Side-chain substitutions in a nanobody directed at an Arm DNA-binding domain

A site that mixes nonpolar and charged side chains poses a problem of balance: a binder gains by shielding nonpolar surface from water, but pays for each charge it buries without a partner. The target here, an Arm DNA-binding domain-containing protein from Pseudomonadota (possibly a single domain of it), presented such a surface. All structures and binding effects described are computational predictions, not measurements.

Target sequence: MAVLTDTKARHIKPDDKPLPHGGITGLTLHPSSVKGRGKWVFRYVSPVTQKRRNAGLGTYPEVSIAEAARTARIMCKMASESIAVWHSNRS

Starting nanobody sequence: DVQLVESGGGVVQPGGSLRLSCVASGYGHIFEEMGWYRQAPGKEREKVAHISFFGSTKYADSAKGRFTISRDESKNTVYLQMNSLRPEDTAAYYCRAVRFAIGRDYWGQGTLVTVSS

Predicted complex (target, then binder):
Amino acid sequence: MAVLTDTKARHIKPDDKPLPHGGITGLTLHPSSVKGRGKWVFRYVSPVTQKRRNAGLGTYPEVSIAEAARTARIMCKMASESIAVWHSNRS
Amino acid sequence: DVQLVESGGGVVQPGGSLRLSCVASGYGHIFEEMGWYRQAPGKEREKVAHISFFGSTKYADSAKGRFTISRDESKNTVYLQMNSLRPEDTAAYYCRAVRFAIGRDYWGQGTLVTVSS
């Protein structure tokens, strides 16, 4: 279905069910105690422990829908590539 | 707003041990990578170790076998256990946290480690 829009995200209410992103499996916006604000949660499987884990990616709207999606995509790539060169570990 | 605060530095004799801590605070606490760098007087800052969000580690050759980087269950605190310390390890030690998704890194203000007899 459609990817989560800012229109829908900014109307999230404390009693709402979590809103899936729709384009990134495991990425969900959870309501906070304040209308129009939420917490980004990304569920993944750790390549080290093989256990399902949840990662907080910050709060909406400070972390935009697009930023949360980018972070989730990078985390997926890092998890699948565990020692991959694409993320720099040198400065 | 992200802030990194290092602690655990001090003065120690050769052969001694220290455990450095770095606490990250601010919204958006997930970092794809966290690590430790050091800078001795008159030298370039160099990487000591890093750890990914899922626990994969890497060390500089000078640290292998003596230093251990680890991360607590919350993923917002990283440690550097330094054993068998040498005078050459004397430096300011800096915590670094990386947000690859937004192309940003963050640095702490540093904690001083002095190894002398």

Residues are numbered sequentially along each chain, not by an antibody scheme. Each candidate was built on, and compared with, the best design so far, termed the reference.

The first candidate, E33Y+S56R, was predicted to bind more tightly than the starting nanobody, which could not be placed reliably on the target. Y33, in CDR1, now grazed target W86, while R56, in CDR2, lay at the fringe of target P47, M78 and E81. These light contacts explained little, and neither substitution could be credited alone. Both entered the reference.

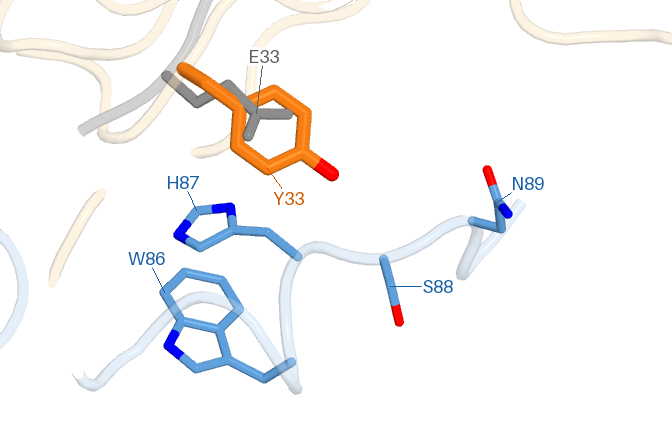
E33Y beside target W86, H87, S88 and N89, with the old side chain gray, the new one orange and target residues blue. Dashes in these pictures mark polar contacts in a single prediction; the description keeps to bonds found in a majority of the models.

With S52D adopted in CDR2, the target was expected to be held more tightly. Serine had only brushed target M78, whereas aspartate rested against it, and binder E32, F53 and R56 gained contacts with target I74, A55 and V48, respectively. Binder F100 lost target T71 and M75. Since a carboxylate is no natural partner for methionine, the benefit may have come from reseating the surrounding residues. D52 was retained.

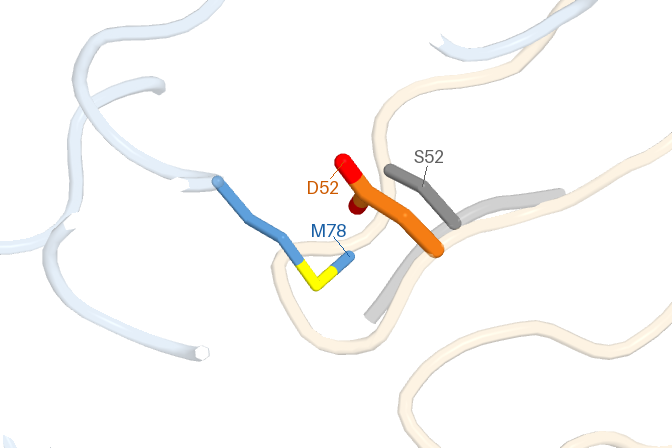
S52D beside target M78.

For E32W, in CDR1, predicted affinity was lower. Glutamate had lain against target I74 and M78, but tryptophan kept only M78. Despite new contacts with target H87 and I83, binder D52 lost M78, and binder A101 lost its packing and backbone hydrogen bond with target R70. The bulky indole probably disturbed the fit along this helix, and the reference stood.

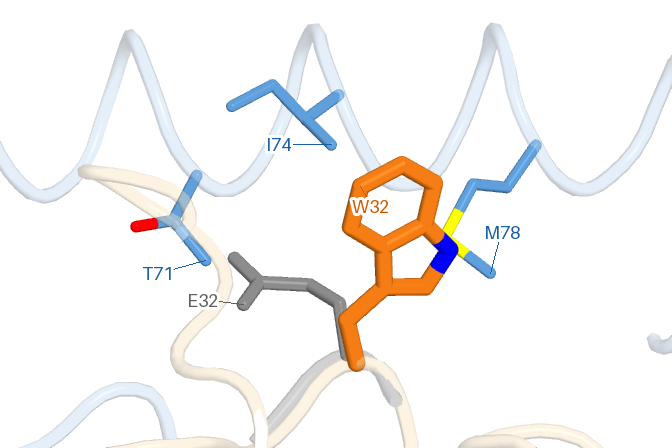
E32W with target T71, I74 and M78.

When the binder took on R56Y+G103N, its modelled engagement was impaired. Tyrosine covered target P47, V48 and I83 but lacked the hydrogen bond from arginine to the backbone of target M78. Binder E32 and H50 also lost target I74 and W86. Position 103, in CDR3, made no lasting contact either way, although replacing glycine can restrict a loop, so either substitution might have been responsible. Neither was kept.

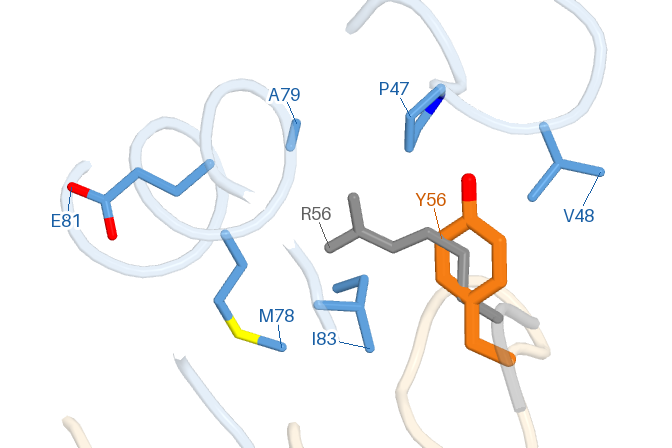
R56Y with target P47, V48, M78, A79, E81 and I83.

F54L, in CDR2, yielded a looser predicted binder. Phenylalanine had nestled among target Y44, P47, M75, M78 and A79, and leucine reached all but M75. The pose shifted, and although binder F53 gained M78, binder I30, E32 and D52 each lost packing. The smaller, branched side chain apparently filled this hydrophobic hollow less well than a flat ring, and F54 remained.

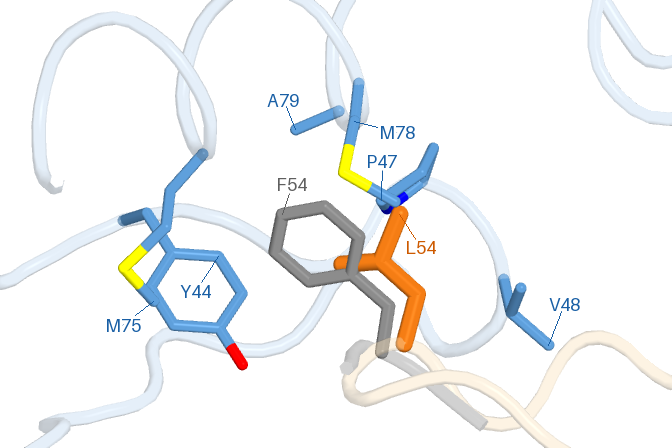
F54L among target Y44, P47, M75, M78 and A79.

Adopting I102R in CDR3 was predicted to tighten the hold on the target. Isoleucine had offered only nonpolar contact to target E67, whereas arginine formed a salt bridge with it. The pose adjusted, returning binder F100 to target T71 and M75. Charge pairing was the likely source of the gain, and R102 joined the reference.

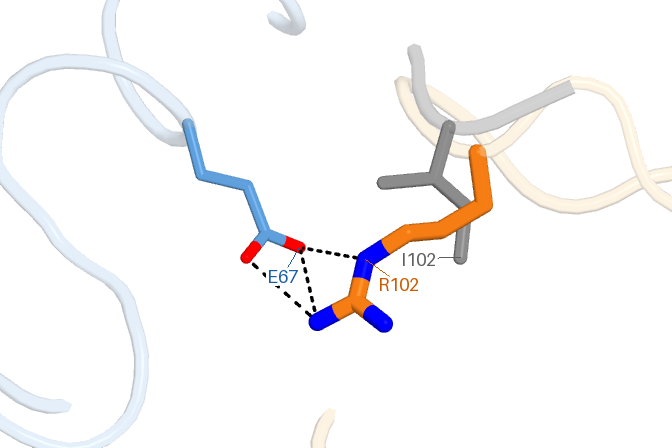
I102R beside target E67.

The G28D variant had a computed affinity similar to that of the reference. Glycine at this CDR1 position had no persistent contact, and aspartate merely skimmed target G58 and T59, while binder F53 lost target A55. The carboxylate had found no charged partner, and it was not carried forward.

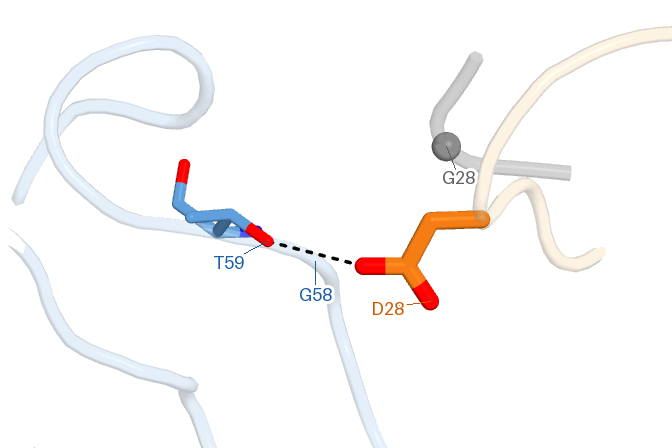
G28D near target G58 and T59.

With Y27I in CDR1, engagement was likely to be preserved. Tyrosine had leaned on target V63, and isoleucine made no consistent contact, suggesting that this interaction contributed little. The reference kept Y27.

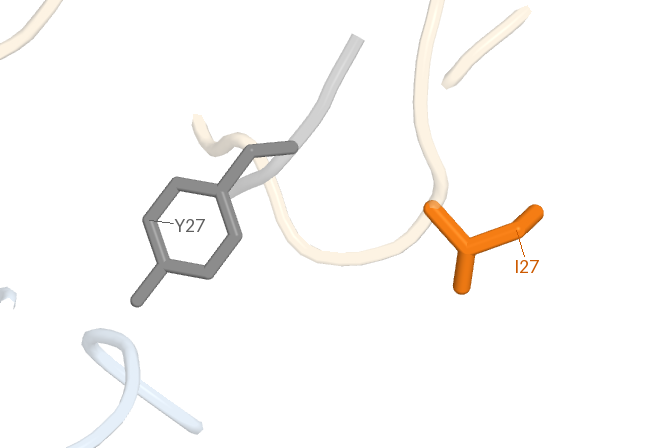
Y27I, with the old binder laid onto the new pose and no target residue close enough to be drawn.

Evaluation of H29G+F100L gave a tighter predicted binder. In CDR1, H29 had been without a stable contact, and glycine came just within reach of target L57 and G58. In CDR3, F100 had spanned target T71, I74, M75 and M78, of which leucine retained only I74. Binder I30 took over T71 and M75, and binder R102 added packing against target E67. The smaller residues may together have let CDR1 settle closer, but their effects were not separated. Both were carried forward.

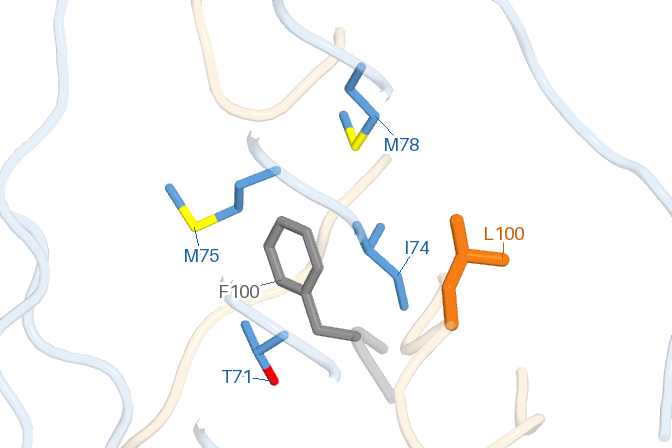
F100L with target T71, I74, M75 and M78.

Were E32F+R99S adopted, the target was predicted to be held more weakly. Phenylalanine at position 32 kept target M78 and exchanged I74 for M75. In CDR3, serine abandoned the salt bridge to target E67 and the hydrogen bond to target T71 that R99 had supplied, and binder A101 lost packing against target R70. The missing charge pair was a plausible cause, though the aromatic residue may have shared the blame. The pair was set aside.

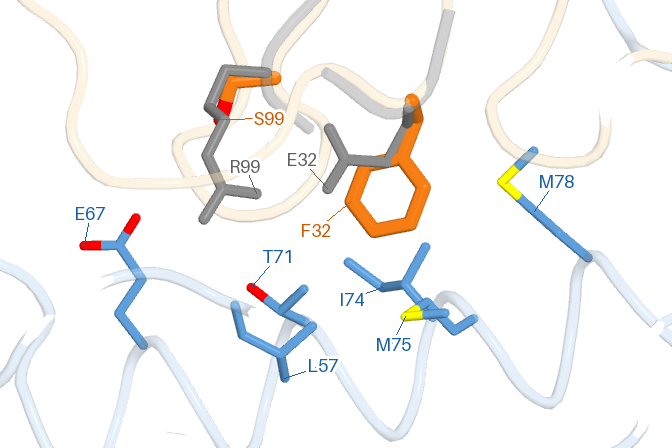
E32F+R99S with target L57, E67, T71, I74, M75 and M78.

For M34Y, in CDR1, predicted affinity was about the same. Neither side chain engaged the target persistently, which was consistent with the result, and methionine stayed.

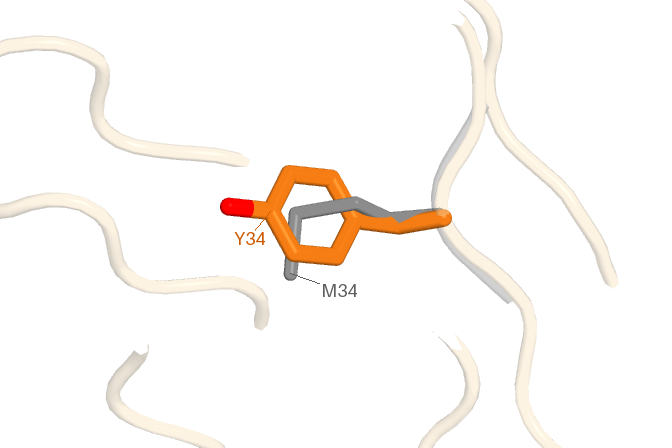
M34Y, with no target residue close enough to be drawn.

Once the binder took on R102Y, its engagement was expected to be impaired. Tyrosine still lay against target E67 but could not form the salt bridge. Arginine had now outperformed both an aliphatic and an aromatic residue here, which pointed to charge rather than bulk, and it was kept.

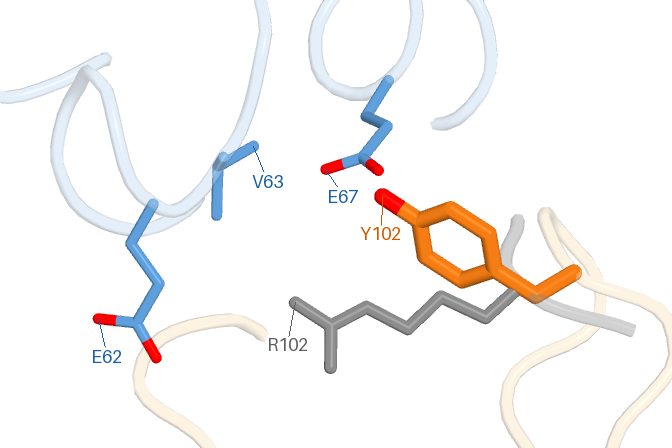
R102Y with target E62, V63 and E67.

Y27H+D52G produced a binder modelled as looser than the reference. Histidine gave up the faint contacts of Y27 with target V63 and E67. Glycine scarcely reached target M78, against which D52 had rested, and binder R56 lost target V48. Given the earlier tolerance of Y27I and the gain from S52D, position 52 was the likelier cause. Neither substitution was retained.

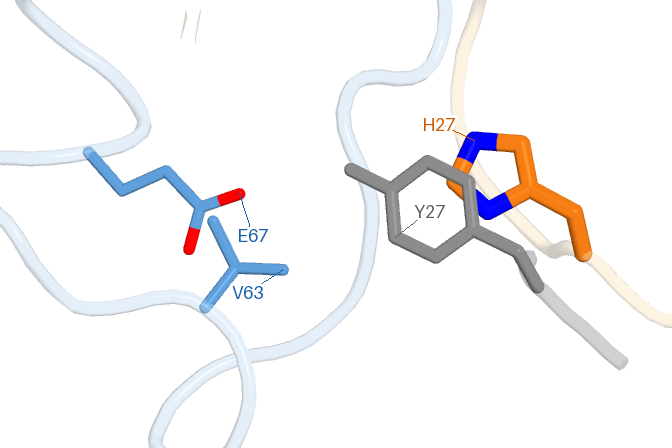
Y27H near target V63 and E67.

With F54W+R56M adopted, the predicted hold on the target was far weaker. Tryptophan kept the partners of F54, added target S46 and hydrogen-bonded to the backbone of target M75. Methionine retained target V48 but lost the hydrogen bonds of R56 to the backbone of target M78 and E81. The pose shifted, and binder H50 left target W86. An oversized ring, the missing hydrogen bonds or both could have been responsible, and the reference was unchanged.

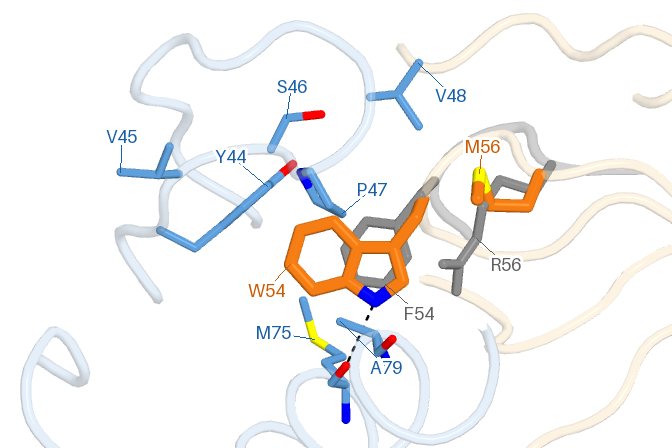
F54W+R56M with target Y44, S46, P47, V48, M75 and A79.

G28D, revisited on the current reference, had a higher predicted affinity. Where glycine had only grazed target G58, aspartate sat against it, formed a salt bridge with target K39 and hydrogen-bonded to target T59. Binder R102 also gained a hydrogen bond to the backbone of target E62. Only H29G+F100L distinguished this background from the one in which G28D had been neutral, so that pair probably brought the carboxylate within reach of its partners. D28 was incorporated.

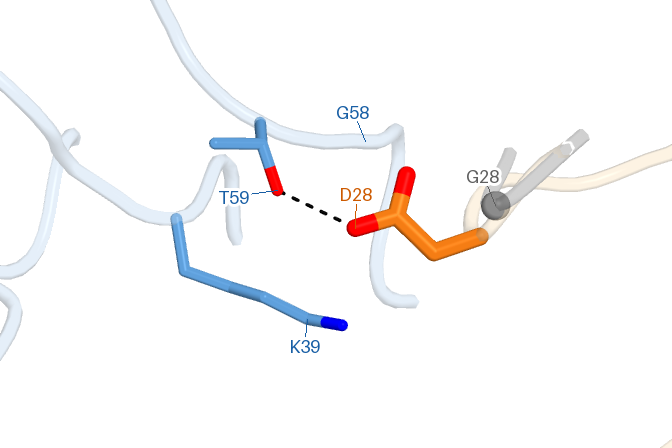
G28D with target K39, G58 and T59.

When the binder took on F54Y, its computed engagement was preserved. Tyrosine kept target Y44, P47, M78 and A79 and traded packing against target M75 for a hydrogen bond to its backbone. The exchange appeared roughly even, and F54 was retained.

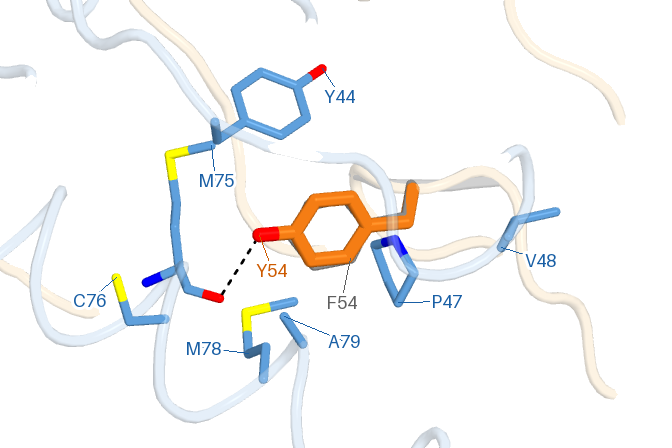
F54Y among target Y44, P47, M75, M78 and A79.

The best design overall carried G28D+H29G+E33Y+S52D+S56R+F100L+I102R. It was predicted to bind far better than the starting nanobody, and its interface was modelled with confidence.

Final nanobody sequence: DVQLVESGGGVVQPGGSLRLSCVASGYDGIFEYMGWYRQAPGKEREKVAHIDFFGRTKYADSAKGRFTISRDESKNTVYLQMNSLRPEDTAAYYCRAVRLARGRDYWGQGTLVTVSS

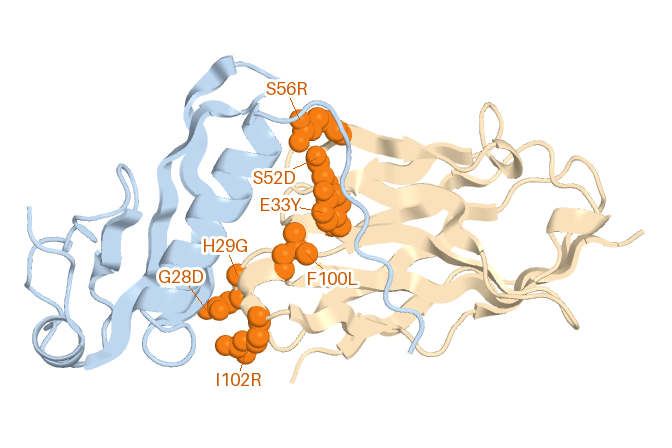
The final complex, with the target pale blue, the binder pale orange and side chains that differ from the start shown as orange spheres.

Taken together, the predictions favored a well-fitted hydrophobic center bordered by charge pairs. At binder position 54, phenylalanine or tyrosine suited the hollow formed by target Y44, P47, M75, M78 and A79. Binder I30, Y33, F53 and L100 covered nearby nonpolar surface, with E32 and D52 lying against target M78, and K47 and H50 against target W86. At the border, the models favored arginine at binder position 102, and probably at 99, facing target E67; arginine at 56, donating hydrogen bonds to the target backbone; and aspartate at 28, facing target K39 and T59, in the presence of binder G29 and L100. Binder positions 27 and 34 tolerated the single substitutions tried.

The predictions disfavored leucine at binder position 54, tryptophan at 32 and loss of the charge at 102. Less certainly, because the substitutions came in pairs, they also disfavored tryptophan at 54, phenylalanine at 32, glycine at 52 and removal of the arginines at 56 or 99.